# Antibody substitutions against a DUF2513 domain-containing protein

The target is a DUF2513 domain-containing protein: MKLNPDCLRDVLLVVETNASTSQWVEAKTLLADPRMSSYSYDEIAYHVRQANWAGLLAEVKWFMGAGFLIKDLTPSGHQFLADIREDTNWNKVKSVLKKVGSFSISAITQAAAGVVQADIQKHLGL

The starting antibody Fv, with its heavy chain (HC) and light chain (LC) each numbered sequentially: VH: QVQLVQSGAEVKKPGSSVKVSCKASGGTSSLPVFSWVRQAPGQGLEYLGWINEFLGLTKYNEKFKGRVTITADKSTSTAYMELSSLRSEDTAVYYCARYTLSPRNPDIIEFYWGQGTMVTVSS VL: DVVMTQSPLSLPVTLGQPASISCRSSQSVVNYNGDTELYWFQQRPGQSPRRLIYKVSNRFSGVPDRFSGSGSGTDFTLKISRVEAEDVGVYYCMQFVQEPYTFGQGTKLEIK

Backbone model:
């Protein structure tokens, strides 16, 4: 399955909204969120696994028949989401990914850092 | 606590079908998986399959070669198991089971069994 | 399929004495999370199965502390420290890792 950057961001946003020190985020919580309405369970699960392997999610437990539970975002997950939360930055990131022809998580995180760096430089008159 | 209440006993002729229901009530359910298990007289337990109605997932034990169909009605918290082309060997008590995971602590499991439904297949 | 093998199949015990039931799996029952998905159920005469032990050694809520589970690898044990009359029945182990999920043959516990 191809990585869908919008699904990846939406997974992280829903986890941020629903995770707490007292409660894990359930697969059905992701499926029910309006931001996730255009994604199938298979697409959501794929992006949860990819986010977990990339170190953006703290802990994911997988259950046969029951789906998964997500503990929280990692500090890296929070940082990535902070870089791409706003649509203006996100659209710049997606434009960069389209130009380079890569939609890997590594490419997305590098593009996100680069967009933020460029915005900082512009603010400083460089 | 979750309670699972199954439909009543049935007597069927060979070649017909049976549909057993299982209604879940009570408790908080963070895991909508219904499982079906059977027990022939004097025999052990045999797994038939499961349904996760919230995720749209089903799985069957291939031993039954498409004779078993498991469905659910999310609005009534009821699962159904239909077994077709009945044989005398299908005479058994049919159990539904349901397990749940705590979203507060996923290491804590709850597992509940229905009271069973006797299905007798005789000519 | 994962084959679950119980021993003994029949277990006569004197009231107040300990009981021990063995369960062996034909392959690993450790899931992707690193949990060992080995369960025990009790079935009293004429009743449906009842939950006892989850993930090798954890008692379900309401299960008396005279029941304990242990084991590792492919070898697991259910122990009853002092058998009571209400403990009569058949005990099943189950693996919950690989579909189809499978049960042991059962161990019938009887009072001598």
């Amino acid at each position: 399955m191809k990585l869908n950057p919008d699904c990846l961001r939406d997974v992280l946003l829903v986890v941020e909204t629903n995770a707490s020190t007292s409660q894990w985020v359930e697969a059905k919580t992701l499926l029910a969120d309006p931001r996730m309405s255009s994604y199938s369970y298979d697409e959501i699960a794929y992006h949860v696994r990819q986010a977990n392997w990339a170190g953006l999610l703290a802990e994911v437990k997988w259950f046969m028949g029951a789906g998964f539970l997500i503990k929280d975002l990692t500090p890296s997950g929070h940082q990535f989401l902070a870089d791409i939360r706003e649509d203006t930055n996100w659209n710049k990131v997606k434009s960069v990914l389209k130009k380079v022809g890569s939609f890997s998580i590594s490419a997305i995180t590098q593009a996100a850092a680069g967009v933020v760096q460029a915005d900082i430089q512009k603010h400083l008159g460089l | 606590q979750v309670q699972l209440v199954q439909s009543g006993a049935e007597v069927k002729k060979p070649g017909s079908s049976v549909k057993v229901s299982c209604k879940a009530s009570g408790g908080t359910s963070s895991l909508p998986v219904f499982s079906w298990v059977r027990q022939a007289p004097g025999q052990g337990l045999e797994y038939l399959g499961w349904i996760n109605e919230f995720l749209g997932l089903t799985k069957y034990n291939e031993k039954f070669k498409g004779r078993v169909t498991i469905t659910a009605d999310k609005s009534t918290s009821t699962a159904y198991m239909e077994l077709s082309s009945l044989r005398s060997e299908d005479t058994a008590v049919y159990y539904c089971a349901r397990y749940t995971l705590s979203p507060r602590n996923p290491d804590i499991i709850e597992f509940y069994w229905g009271q069973g439904t006797m299905v007798t297949v005789s000519s | 399929d994962v084959v679950m093998t119980q021993s003994p199949l029949s277990l006569p015990v004197t009231l107040g004495q300990p009981a021990s039931i063995s369960c062996r799996s034909s392959q690993s029952v450790v899931n992707y999370n690193g949990d060992t998905e080995l369960y025990w159920f009790q079935q009293r005469p004429g009743q449906s199965p009842r939950r006892l032990i989850y993930k090798v050694s954890n008692r379900f809520s309401g299960v008396p502390d005279r029941f304990s589970g242990s084991g590792s690898g492919t070898d697991f044990t259910l122990k009853i420290s002092r058998v009571e009359a209400e403990d009569v029945g058949v005990y099943y182990c189950m693996q919950f890792v690989q579909e189809p999920y499978t049960f042991g043959q059962g161990t019938k516990l009887e009072i001598k």

All structures and outcomes here are computational predictions, and none has been checked by experiment.

## HC S102L and P106V

The first design combines S102L and P106V in CDR-H3 and ranks worse than the starting antibody, which remains the parent sequence. HC S102 grazes target L69, while leucine finds no lasting partner. Valine keeps the proline's contacts with target W24, K61 and L69. Nearby, however, HC P103 loses its backbone hydrogen bond to target W24 and its contact with E26, suggesting that one or both substitutions shift the loop.

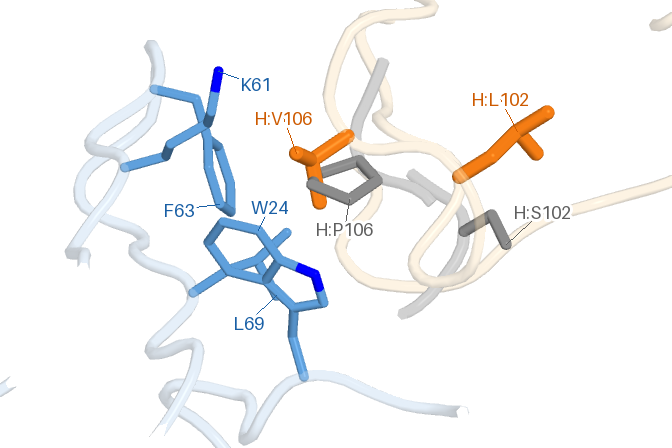
HC S102L and P106V with target W24, K61, F63 and L69, showing old side chains in gray, new ones in orange and target residues in blue. In every panel, a dashed line is a polar contact in that particular model; the description keeps to bonds found in a majority of the models.

## HC R104Q

R104Q, also in CDR-H3, is predicted to be harmless but no help, so the parent sequence stays. Arginine only brushes target S22 and W24, and glutamine is similarly loose beside S22, Q23 and W24. Elsewhere, HC F54 picks up target K28. The positive charge at HC 104 seems dispensable.

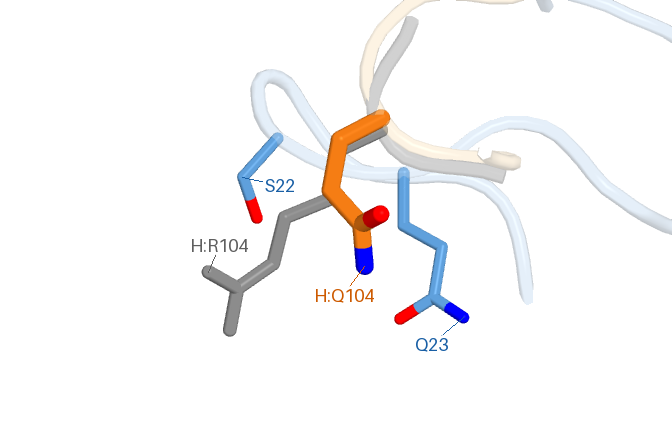
HC R104Q beside target S22 and Q23.

## HC P106W

With P106W, the design comes out far behind in the prediction and is dropped. Proline nestles against target W24, K61 and L69, whereas the tryptophan variant cannot be placed reliably, leaving its contacts unknown. The double ring may simply be too large for this spot.

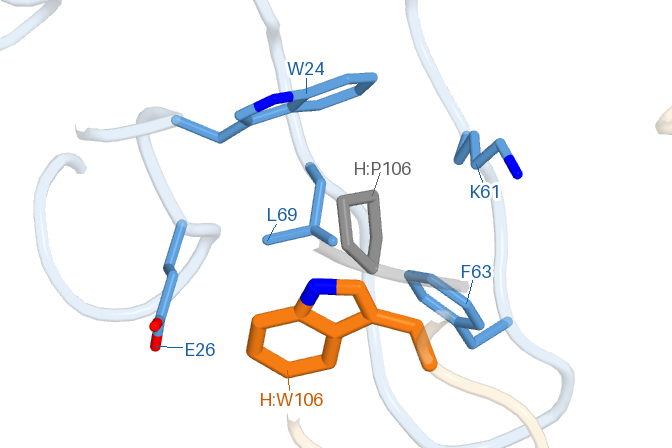
HC P106W with target W24, E26, K61, F63 and L69.

## HC R104E

The charge reversal R104E ranks about level with the parent sequence and is not kept. Where arginine skims the surface, glutamate rests against target Q23 and hydrogen bonds to it. HC F54 gains target K28, while HC L31 loses target A66. An exposed hydrogen bond often adds little, since water can satisfy the same groups.

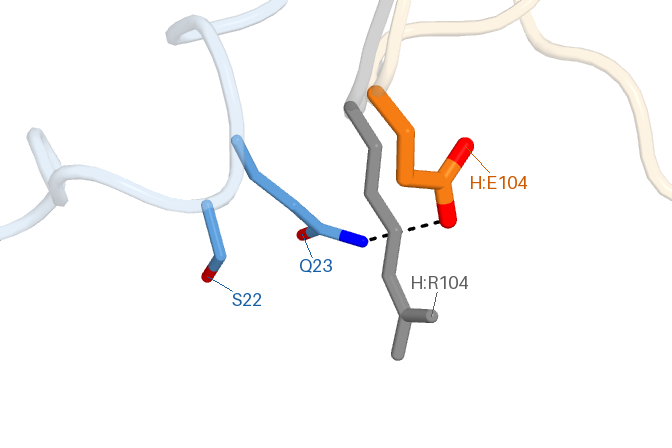
HC R104E beside target S22 and Q23.

## HC S30V

S30V in CDR-H1 makes a poorer predicted binder and is set aside. Serine sits at the fringe of target E26 and K28, and valine presses more closely against E26 and L69. Added contact need not be favorable: a nonpolar group may shield the glutamate from water without offering a hydrogen bond in return.

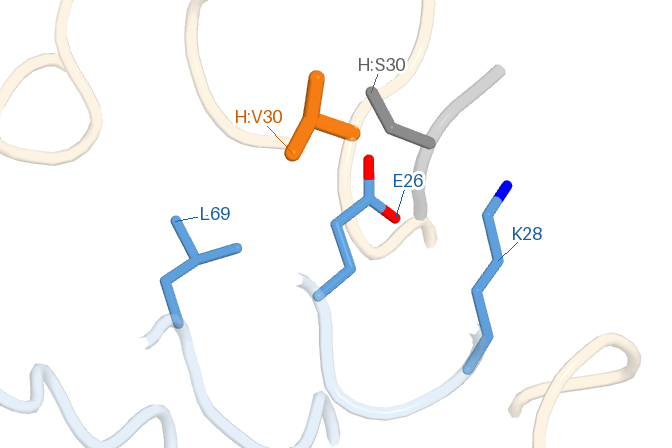
HC S30V with target E26, K28 and L69.

## HC P106I

P106I is predicted to be neutral, leaving the parent sequence in place. Isoleucine covers target W24, K61 and L69 as proline does. HC F54 gains target K28 and LC F96 gains target M64, but HC L31 and V33 leave target A66, and HC P103 loses its backbone bond to target W24. These changes may roughly cancel.

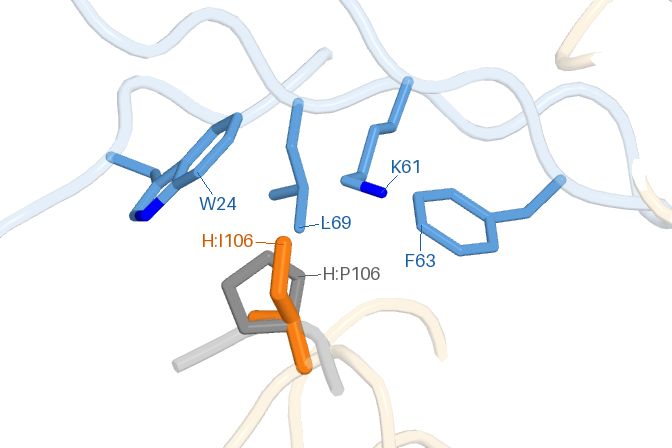
HC P106I with target W24, K61, F63 and L69.

## HC N52H and P106I

Pairing N52H in CDR-H2 with P106I gives a design predicted to bind more weakly, and neither is kept. HC N52 normally hydrogen bonds to the backbone of target G65, but the new complex is too uncertain to interpret. Since P106I alone is neutral, suspicion falls on the histidine or the combination. A bulkier ring may not reproduce asparagine's bonding geometry.

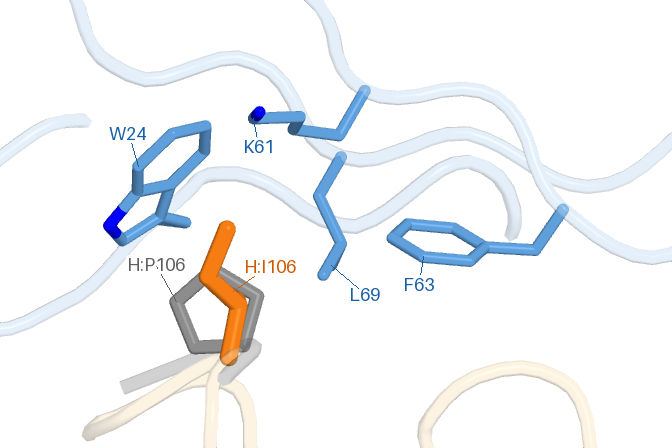
HC P106I in the paired design, with target W24, K61, F63 and L69.

## LC Y32E

With Y32E in CDR-L1, the design ranks better and becomes the parent sequence. Tyrosine has no consistent partner on the target, while glutamate forms a salt bridge with target R49 and lies against W62. HC Y99 also gains target A66, and LC E99 gains target M64. The likely benefit is that an idle position now complements a positive charge on a target helix.

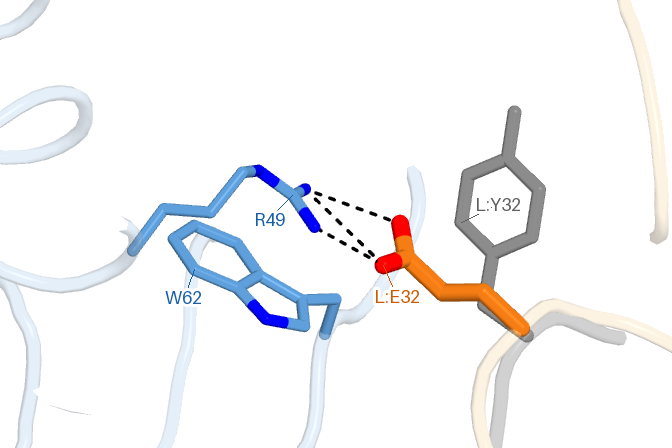
LC Y32E with target R49 and W62.

## HC P103I and LC V97W

Together, HC P103I and LC V97W are predicted to be harmful, so both are dropped. Isoleucine retains the backbone bond to target W24 but trades proline's contact with E26 for Q23 and L69. In CDR-L3, valine's faint touch on target M64 disappears with tryptophan.

Contacts shift elsewhere too. HC L31, V33 and Y99 all lose target A66, although Y99 gains target F63 and M64, and HC L55 reaches target L31. The cost cannot be assigned to either substitution alone.

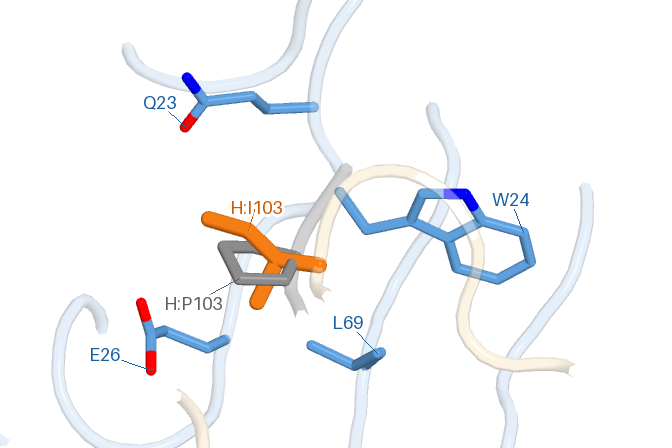
HC P103I with target Q23, W24, E26 and L69.

## HC L57Y and P106I

L57Y in CDR-H2, combined with P106I, comes out behind in the prediction and is not carried forward. Tyrosine keeps leucine's contact with target Y41 and adds A66, while isoleucine keeps proline's partners. HC Y99 and LC F96 gain target M64, but HC L31 and V33 lose target A66, and HC L55 loses target A27. The larger ring may displace its neighbors, though P106I alone also loosened those A66 contacts on the earlier parent sequence.

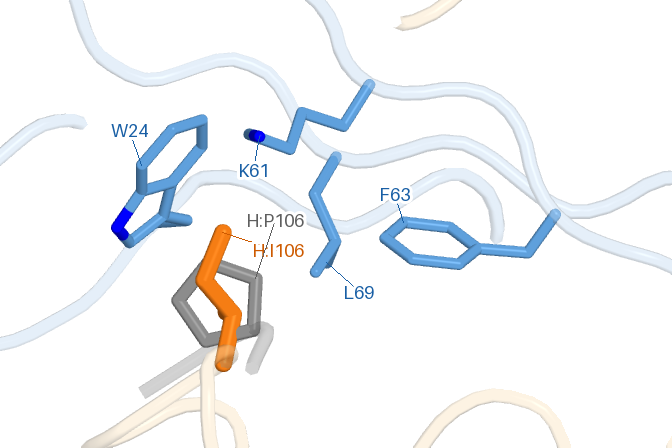
HC P106I in this pairing, with target W24, K61, F63 and L69.

## HC S30E

S30E leaves the ranking essentially unchanged, and serine stays. In place of serine's glancing contacts, the new residue makes a hydrogen bond to target K28 involving the backbone, but it also brings negative charge near target E26. Attraction and repulsion may offset each other. Meanwhile, LC F96 gains target M64 and HC L31 loses target A66.

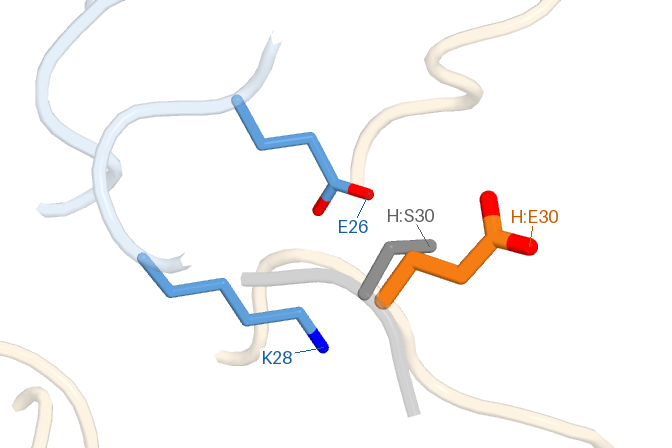
HC S30E beside target E26 and K28.

## HC L101V and R104K

The CDR-H3 pair L101V and R104K yields a better predicted binder, and both enter the parent sequence. Leucine contacts target F63, A66 and L69, whereas valine retains only F63. Lysine, like arginine, brushes target S22 and Q23, and it also skims W24.

The contacts do not explain the gain. A shorter side chain at HC 101 might let the loop settle more comfortably, and earlier substitutions at HC 104 were neutral, but neither member of this pair is tested alone.

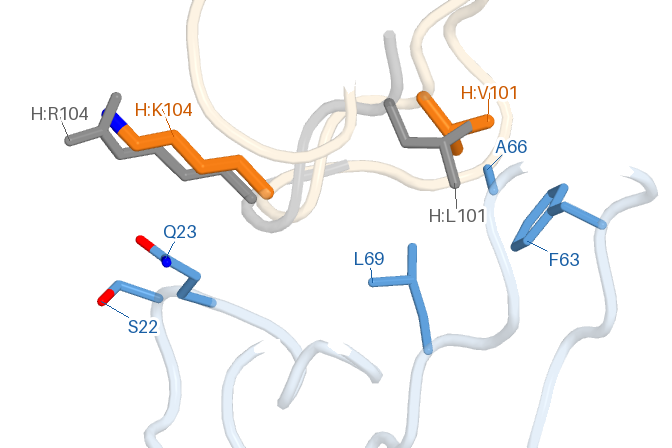
HC L101V and R104K with target S22, Q23, F63, A66 and L69.

## HC F54D

With F54D in CDR-H2, the antibody is predicted to bind more tightly, and this design becomes the parent sequence. Phenylalanine leans on target K28. Aspartate preserves that contact and adds a salt bridge to the lysine, though it sits near the similarly charged target E26. HC L55 gains target A66, and HC Y99 gains target F63. The benefit could come from the charge pair or from removing a large nonpolar ring from a charged patch.

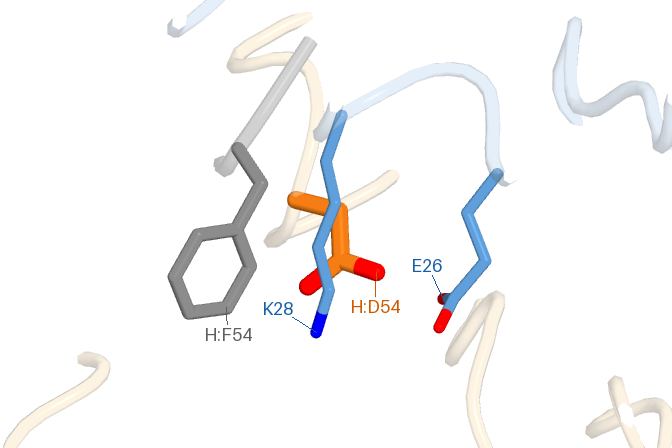
HC F54D beside target E26 and K28.

## HC P103A

P103A ranks about the same as the parent sequence, which keeps its proline. Alanine preserves the backbone hydrogen bond to target W24 and the contact with E26, and adds Q23. Because that bond uses main-chain atoms, the proline ring appears unnecessary for it.

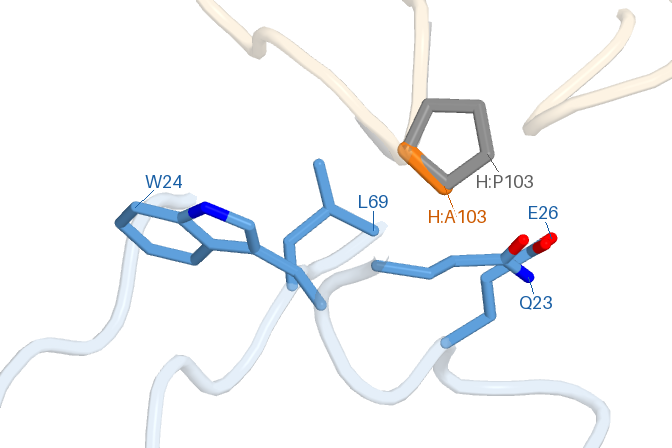
HC P103A with target Q23, W24, E26 and L69.

## HC D54A

D54A is predicted to be harmless, with no advantage, so aspartate stays. Alanine still touches target K28 but gives up both the salt bridge and the unfavorable proximity to E26's charge. HC L31 also loses target G67. Since alanine matches aspartate, the gain from F54D probably owes more to removing phenylalanine than to adding a charge.

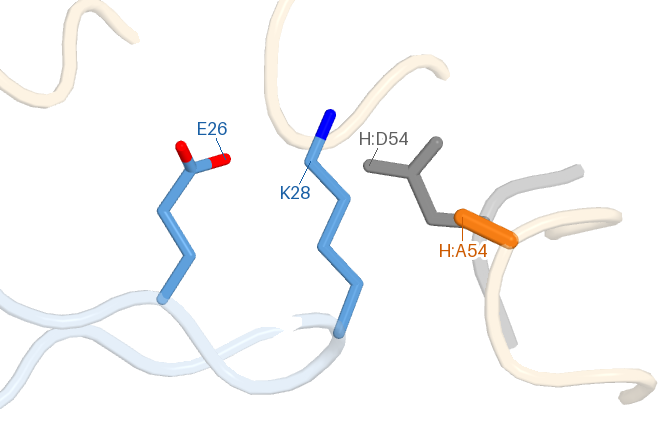
HC D54A beside target E26 and K28.

## HC F54D, L101V and R104K with LC Y32E

The best design carries these four substitutions. It ranks far better than the starting antibody, and its interface is predicted with confidence.

Its sequence is: VH: QVQLVQSGAEVKKPGSSVKVSCKASGGTSSLPVFSWVRQAPGQGLEYLGWINEDLGLTKYNEKFKGRVTITADKSTSTAYMELSSLRSEDTAVYYCARYTVSPKNPDIIEFYWGQGTMVTVSS VL: DVVMTQSPLSLPVTLGQPASISCRSSQSVVNENGDTELYWFQQRPGQSPRRLIYKVSNRFSGVPDRFSGSGSGTDFTLKISRVEAEDVGVYYCMQFVQEPYTFGQGTKLEIK

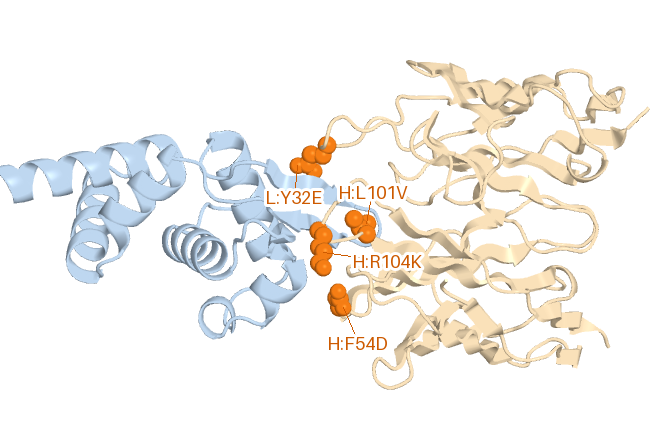
The whole complex, with the target in pale blue, the antibody in pale orange and side chains that differ from the start as orange spheres.

## What this target wants from a binder

The predictions favor a largely nonpolar grip on the target's strands and loop from K61 to L69. HC L31, Y99 and V101 meet target F63, while HC V33 and Y99 join LC F96 and Y101 around target M64. HC W50 covers target G65, and HC L55 and L57 extend the grip to target Y41. Hydrogen bonds to the target's backbone accompany this packing: HC N52 to G65, HC P103 to W24 and LC N33 to W62. Many of these positions are never varied, so their roles rest on the modelled structure alone.

The clearest preferences are for glutamate at LC 32, facing target R49, and a small residue such as aspartate or alanine at HC 54. Valine at HC 101 and lysine at HC 104 are favored as a pair, although HC 104 tolerates polar side chains of either charge or none. HC 103 accepts proline or alanine, and HC 106 accepts proline or isoleucine.

The predictions argue strongly against tryptophan at HC 106, and also against valine at HC 30. They disfavor the combinations that put larger side chains at HC 52, 57, 102 or 103 and LC 97, though individual blame remains uncertain. Overall, they favor compact side chains suited to the local charge and polarity, and extra contacts alone do not ensure a better predicted binder.